Interviewer: What is the target?

Designer: It is a Sphingomonas protein with an ArsR-type helix-turn-helix domain, and our binder is an antibody Fv. Every structure and outcome here comes from computation, without experimental confirmation.

Interviewer: The target sequence is: MELDRAVVAFAALAQATRLRTLQLLVGHDGREVRASDIAAALEVPSNTMSTHLAILNRAGLVKSVRNGREVLYSADPKAVHDLLGFAGETILPSDKRLKTRQ

The starting heavy and light chains are: VH: EVQLQQSGTVLARPGASVKMSCKASGYDSDKYNIHWVKQRPGQGLEWIGTISPILDTTSYNQKFKGKAKLTAVTSASTAYMEVSSLTNEDSAVYYCTRGRAPDSPSLAYWGQGTSVTVSS VL: DVLMTQTPLSLPVSLGDQASISCRSSQSLLDDDGNTYLEWYLQKPGQSPKLLIYKVSNRDSGVPDRFSGSGSGTDFTLKISRVEAEDLGVYYCFQSTEPKTFGGGTKLEIK

A model of the two together, with the target as the first chain:
Amino acid sequence: MELDRAVVAFAALAQATRLRTLQLLVGHDGREVRASDIAAALEVPSNTMSTHLAILNRAGLVKSVRNGREVLYSADPKAVHDLLGFAGETILPSDKRLKTRQ
Amino acid sequence: EVQLQQSGTVLARPGASVKMSCKASGYDSDKYNIHWVKQRPGQGLEWIGTISPILDTTSYNQKFKGKAKLTAVTSASTAYMEVSSLTNEDSAVYYCTRGRAPDSPSLAYWGQGTSVTVSS
Amino acid sequence: DVLMTQTPLSLPVSLGDQASISCRSSQSLLDDDGNTYLEWYLQKPGQSPKLLIYKVSNRDSGVPDRFSGSGSGTDFTLKISRVEAEDLGVYYCFQSTEPKTFGGGTKLEIK
């Protein structure tokens, strides 16, 4: 993962609602979830939730799929793993680099 | 009229558990979260956690993880909180509360509270 | 966790006085959506808390216009223009990011 992509991804997660959104989507194990259901579960206004989902999507941390008139979201766990790998290789001490495999 | 009716006063022994209820009426309880708030005698308010029927999720204040367990029976429009391994620190009034609107975090509707007293 | 600090802890007033209560958060409550999720609650003696103000300055239904909220970022104020006996009790500020946190409370009481 390149530095510019890592910066965008970390910035996307540096907000509580976006981090909770990713946690919620990861907990649904790749199931696609409506933006309105995420908004209601997190008690976030629908337009605010759409903004947060757009930020996460632009950062590559969530995927979107159209299903008729609605947009569904799911986590991209590979993208999260790649970000953690970048952090482990570049900002942890070399003797403590990640031992976890994908 | 939106109402949250909580179960009655509990006197408990240390080490026991208590399970209290919050029955919702006057709205579609499937569309709203229920939050739980603790208030010790003469003290302030503490958020315990939230149960959401929408995506079948719960979230907890880390302080209460393992101490409190939130459940719900949607067909009965009732949320529950179980507080385990009771100590004197658990003596409090416990409130359930609902948001102002489905996607609003503002706690507009409150139950009357359940008083729990833990005595040795 | 976002720490919410209220001052004063106790606010003695005469009926008809103006009252002002301060709340300070340990970090900005401004969201990326441009809203600030800061709220005020009143708990009268023997009662459940009641929502007064949401999103800094919006009064909930049925709240008298003598209550006003203001502030931004980390510094917030609740004002009561002419205190009435029904206004007595403990006021809490609240922020709704998780973990959701209340201020320590300010007791409004008669001199």

Where is the site?

Designer: It spans helices and loops between target Q15 and H52. Heavy N33 and H35 hydrogen-bond to target E43, heavy L55 rests against target L24, H28, V33, D37 and A41, and light E98 pairs with target R20. Numbering runs sequentially along each chain.

Interviewer: In round one, is heavy L55Y with heavy D103Y likely to gain or lose affinity?

Designer: It is likely to lose a great deal. The model cannot place this variant reliably. Tyrosine may crowd the leucine's largely nonpolar patch, or spoil the aspartate's hydrogen bond to the target S46 backbone, but the substitutions cannot be judged separately.

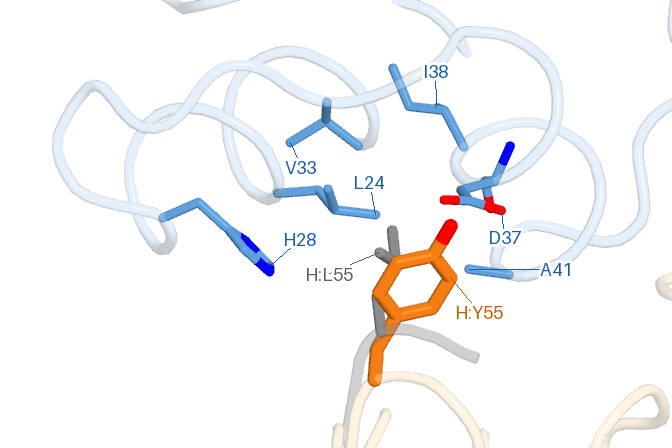
Heavy L55Y is overlaid on the parent pose near target L24, H28, V33 and D37, with the old side chain gray, the new orange and the target blue. Only one of the repeated predictions is pictured each time, with dashes for its possible hydrogen bonds; a bond that most other predictions lack is treated as absent in the text.

Interviewer: How would binding shift with heavy P105M?

Designer: It would likely weaken. Both residues lie against target E43, so contacts don't explain it. Proline's rigidity may help shape heavy CDR3.

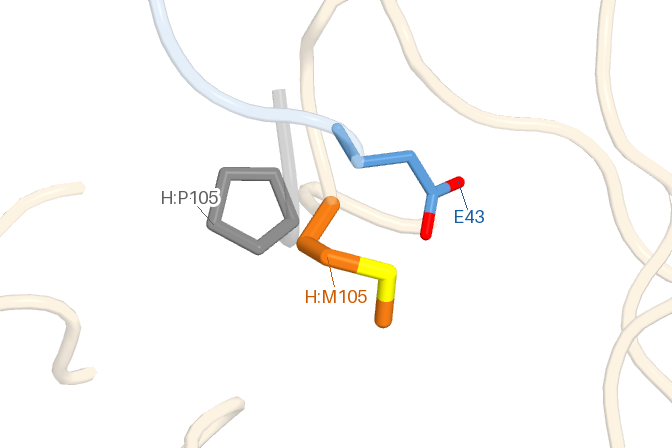
Heavy P105M is shown with target E43.

Interviewer: Will the target be bound less tightly after heavy T57Y?

Designer: No, about equally tightly, by prediction. Threonine only grazes target H28, whereas tyrosine reaches target L24, A41 and L42 and hydrogen-bonds to R20. Heavy L55 loses target A41, perhaps offsetting that. The parent sequence stays.

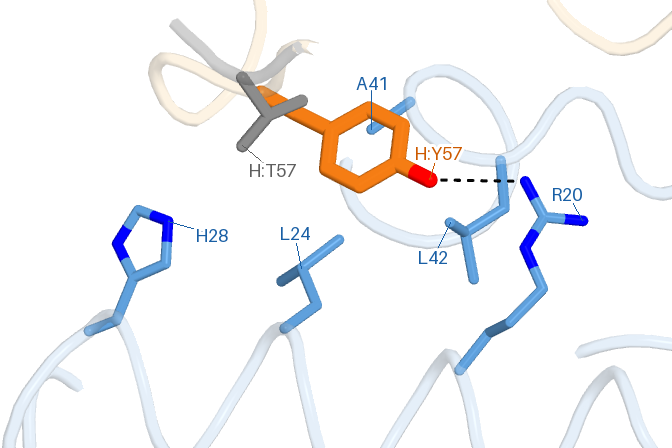
Heavy T57Y is shown with target R20, L24, H28, A41 and L42.

Interviewer: Is heavy P105D with light N35Q tolerated?

Designer: No, a large affinity loss is predicted, with no dependable pose. The pair trades the proline beside target E43 for a potentially repulsive acid and lengthens a residue that skims target T48. Either could be responsible.

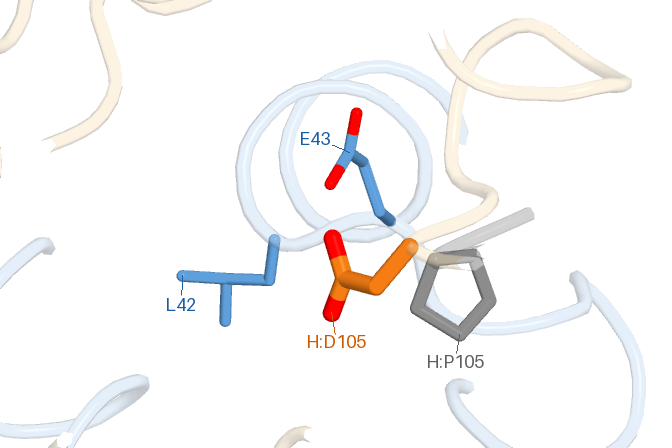
Heavy P105D is overlaid on the parent pose near target L42 and E43.

Interviewer: Can heavy N33D with heavy L55F be regarded as beneficial?

Designer: No, it is predicted to be highly detrimental, and the binder's placement becomes uncertain. Asparagine hydrogen-bonds to target E43 and the A41 backbone, and aspartate lacks its donor group. Phenylalanine may also be too bulky for the leucine's spot.

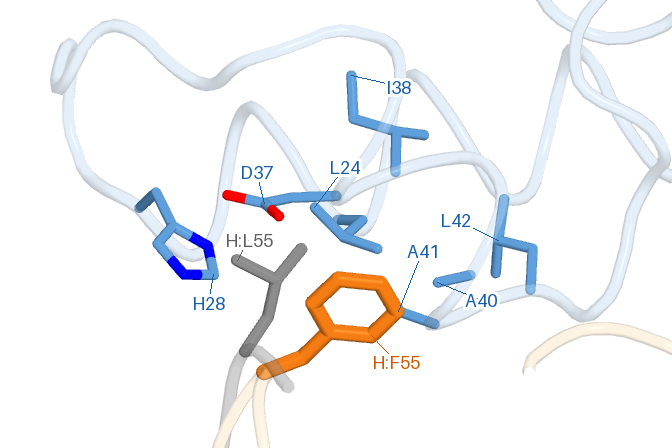
Heavy L55F is overlaid on the parent pose near target L24, H28, D37 and A41.

Interviewer: Does light D31Y with light E98Y gain or lose affinity?

Designer: It likely gains, and becomes the parent sequence. Light 31 gives up hydrogen bonds to target Q15 and H52 for glancing contact with Q15, A16 and T17. Light 98 loses its salt bridge but still lies against target R20, where an aromatic ring can suit arginine's flat, charged group. Heavy L55 and T57 also pick up target I38 and L24, respectively.

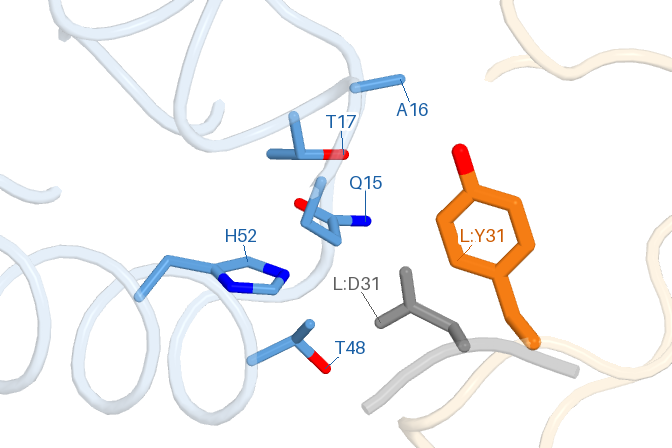
Light D31Y is shown with target Q15, A16, T17, T48 and H52.

Interviewer: How would binding shift on reverting with light Y31D?

Designer: It would probably hold. Aspartate finds no lasting contact, and the heavy chain's contacts rearrange. This suggests light Y98 supplies most of the previous gain. The parent sequence keeps both tyrosines.

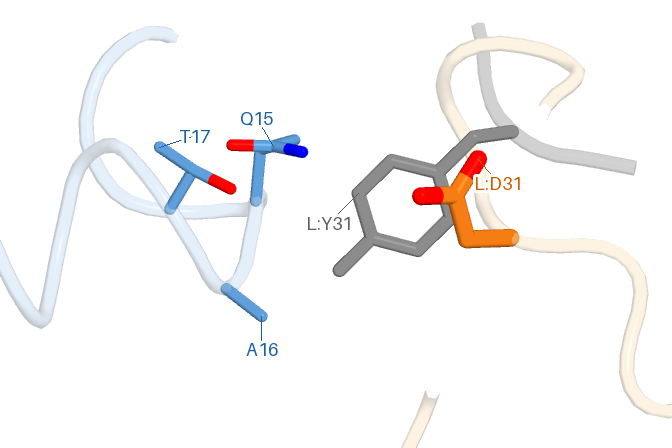
Light Y31D is shown with target Q15, A16 and T17.

Interviewer: Will heavy T57Y loosen binding in this parent sequence?

Designer: No, tighter binding is predicted, and it is carried forward. Threonine touches target L24, while the larger ring covers both L24 and L42, a good nonpolar match, although heavy L55 loses target I38 and A41. The same substitution is neutral in the starting sequence, so its value appears to depend on context.

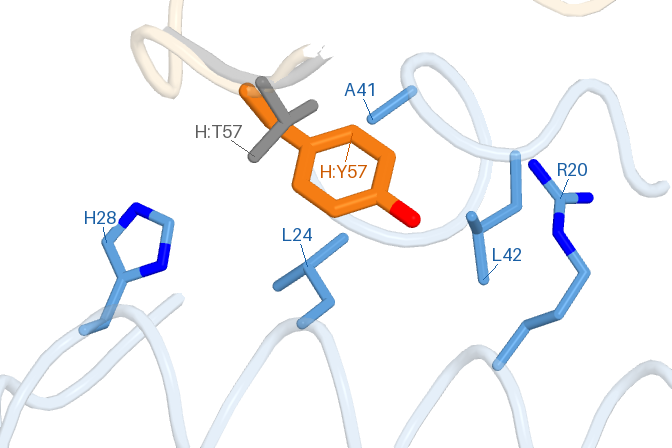
Heavy T57Y is shown with target R20, L24, H28, A41 and L42.

Interviewer: Is heavy A101R tolerated?

Designer: Yes, with predicted affinity essentially unchanged. Neither residue holds a contact with the target, so the charge presumably finds no partner. Alanine stays.

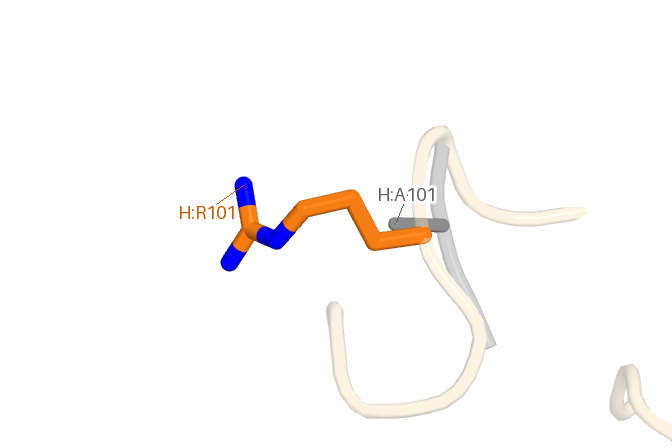
Heavy A101R is shown with no target residue close enough to draw.

Interviewer: Is light Y98E with light P99L beneficial?

Designer: No, it is predicted to be inconsequential, and is not kept. Glutamate restores the salt bridge to target R20, and leucine brushes R20 where proline has no stable contact. Other contacts appear, including a hydrogen bond from light Y31 to target H52. So light Y98 seems replaceable in this combination.

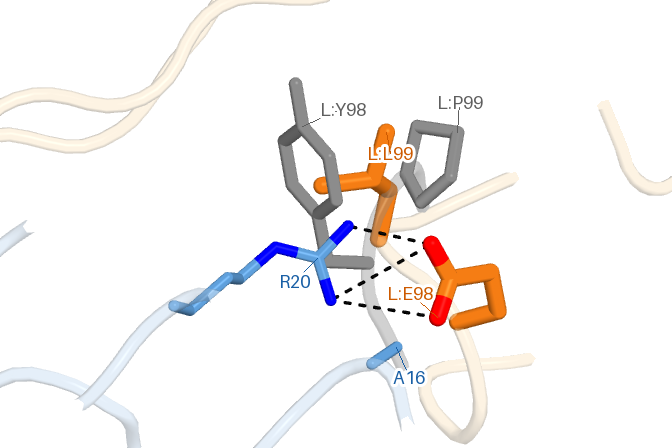
Light Y98E and P99L are shown near target A16 and R20, with the old binder overlaid on the new pose.

Interviewer: Would heavy I54V gain or lose affinity?

Designer: Likely neither. Valine is one carbon smaller and still rests on target D37, apparently well enough. Isoleucine stays.

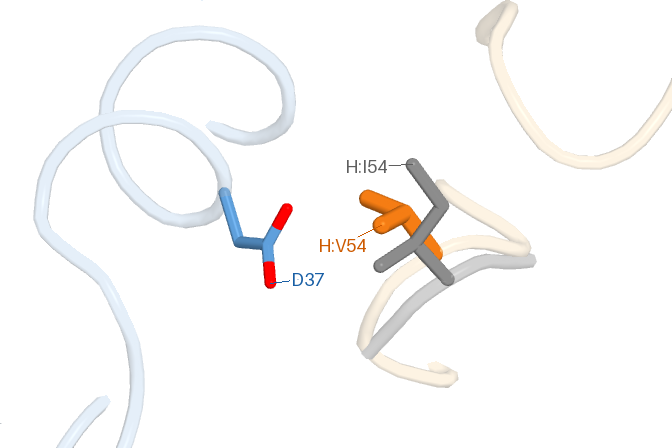
Heavy I54V is shown with target D37.

Interviewer: How would binding shift with heavy L55H and heavy S104K?

Designer: It would likely weaken sharply. Leucine's packing against target L24, V33 and D37 disappears, as does its backbone hydrogen bond to H28. Lysine, like serine, merely grazes target E43, and heavy N33 loses its bond to E43. Polar histidine may suit the patch poorly, though lysine could share the blame.

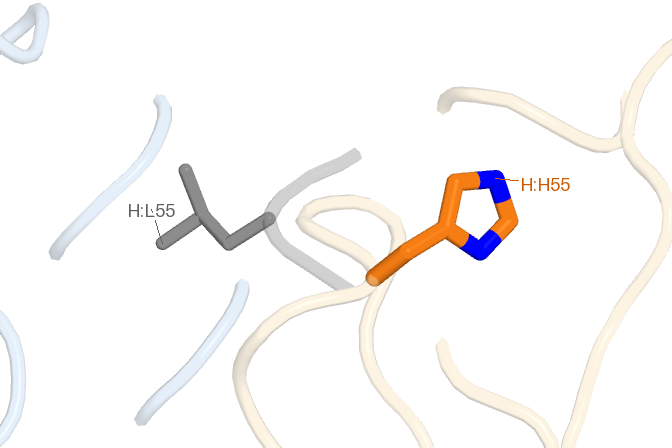
Heavy L55H is shown with the old binder overlaid on the new pose and no target residue close enough to draw.

Interviewer: Will the target be bound less tightly after light Y31L?

Designer: No, about equally tightly in the model. Tyrosine's hydrogen bond to target T17 goes, as does light D32's to target Q15, and leucine makes no persistent contact. The position seems permissive, and tyrosine stays.

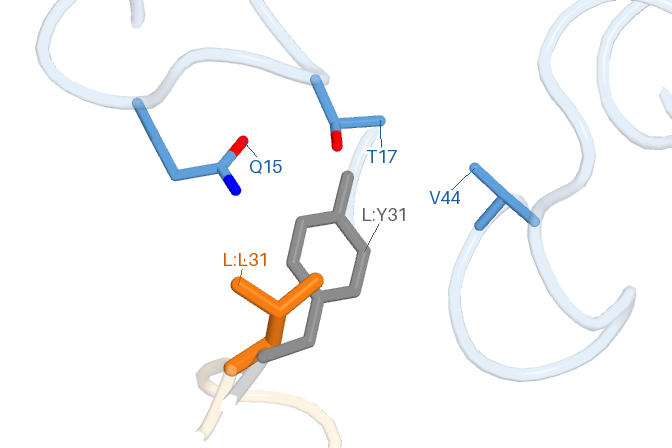
Light Y31L is shown with target Q15, T17 and V44.

Interviewer: Is heavy D103E with light D32E tolerated?

Designer: Yes, and predicted affinity even improves, making this the parent sequence. Heavy D103 only skims the target, whereas glutamate settles against target A39 and V44 and hydrogen-bonds to S46. Light E32 keeps the bonds to target Q15 and H52, adds one to T17, and leans on T48 and H52, while light D33 leaves T48. Extra reach with unchanged charge plausibly helps, but neither substitution is tested alone.

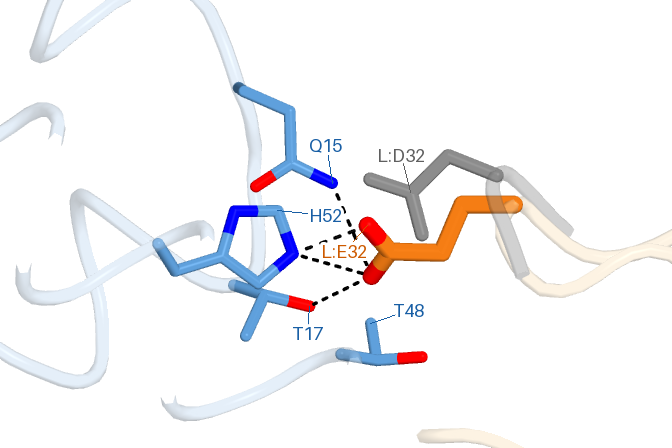
Light D32E is shown with target Q15, T17, T48 and H52.

Interviewer: Can heavy I54V with light P99L be regarded as beneficial?

Designer: No, it is predicted to be detrimental, and is dropped. Valine still meets target D37, and light 99 stays out of steady contact. However, light E32 loses its hydrogen bonds to target Q15 and T17 and its packing against T48, which may outweigh contacts gained elsewhere. Both substitutions appear in earlier neutral rounds, so the pairing or the new background may matter.

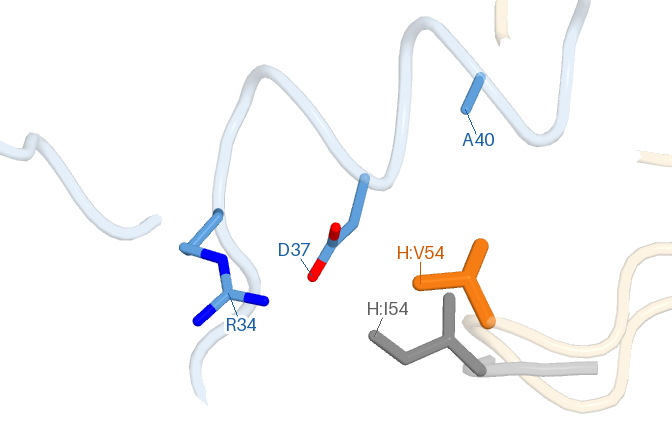
Heavy I54V is shown with target R34, D37 and A40.

Interviewer: Which design is best overall?

Designer: The one carrying heavy T57Y and D103E with light D31Y, D32E and E98Y. It is predicted to bind far better than the start, with a confidently modelled interface.

Its sequence is: VH: EVQLQQSGTVLARPGASVKMSCKASGYDSDKYNIHWVKQRPGQGLEWIGTISPILDYTSYNQKFKGKAKLTAVTSASTAYMEVSSLTNEDSAVYYCTRGRAPESPSLAYWGQGTSVTVSS VL: DVLMTQTPLSLPVSLGDQASISCRSSQSLLYEDGNTYLEWYLQKPGQSPKLLIYKVSNRDSGVPDRFSGSGSGTDFTLKISRVEAEDLGVYYCFQSTYPKTFGGGTKLEIK

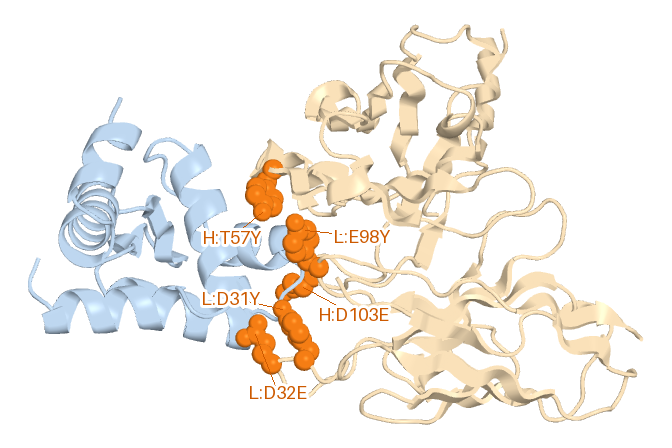
The final complex shows the target in pale blue, the binder in pale orange and the substituted side chains as orange spheres.

Interviewer: What does this target want from a binder?

Designer: The predictions favor hydrogen-bond donors and a positive charge around target E43, supplied by heavy N33, heavy H35 and light K100, with heavy P105 alongside. They favor leucine at heavy 55 and tyrosine at heavy 57 over the nonpolar surface of target L24, V33 and L42. Glutamates at heavy 103 and light 32, taken together, suit target S46 and the polar cluster of Q15, T17 and H52. Target R20 accepts tyrosine at light 98, or glutamate with leucine next door, while light 31 and heavy 101 look flexible in what they allow.

They argue against replacing heavy P105, putting rings at heavy 55 or bringing acids beside target E43, although the latter two warnings rest on paired substitutions. They also favor rechecking a neutral substitution whenever the parent sequence changes.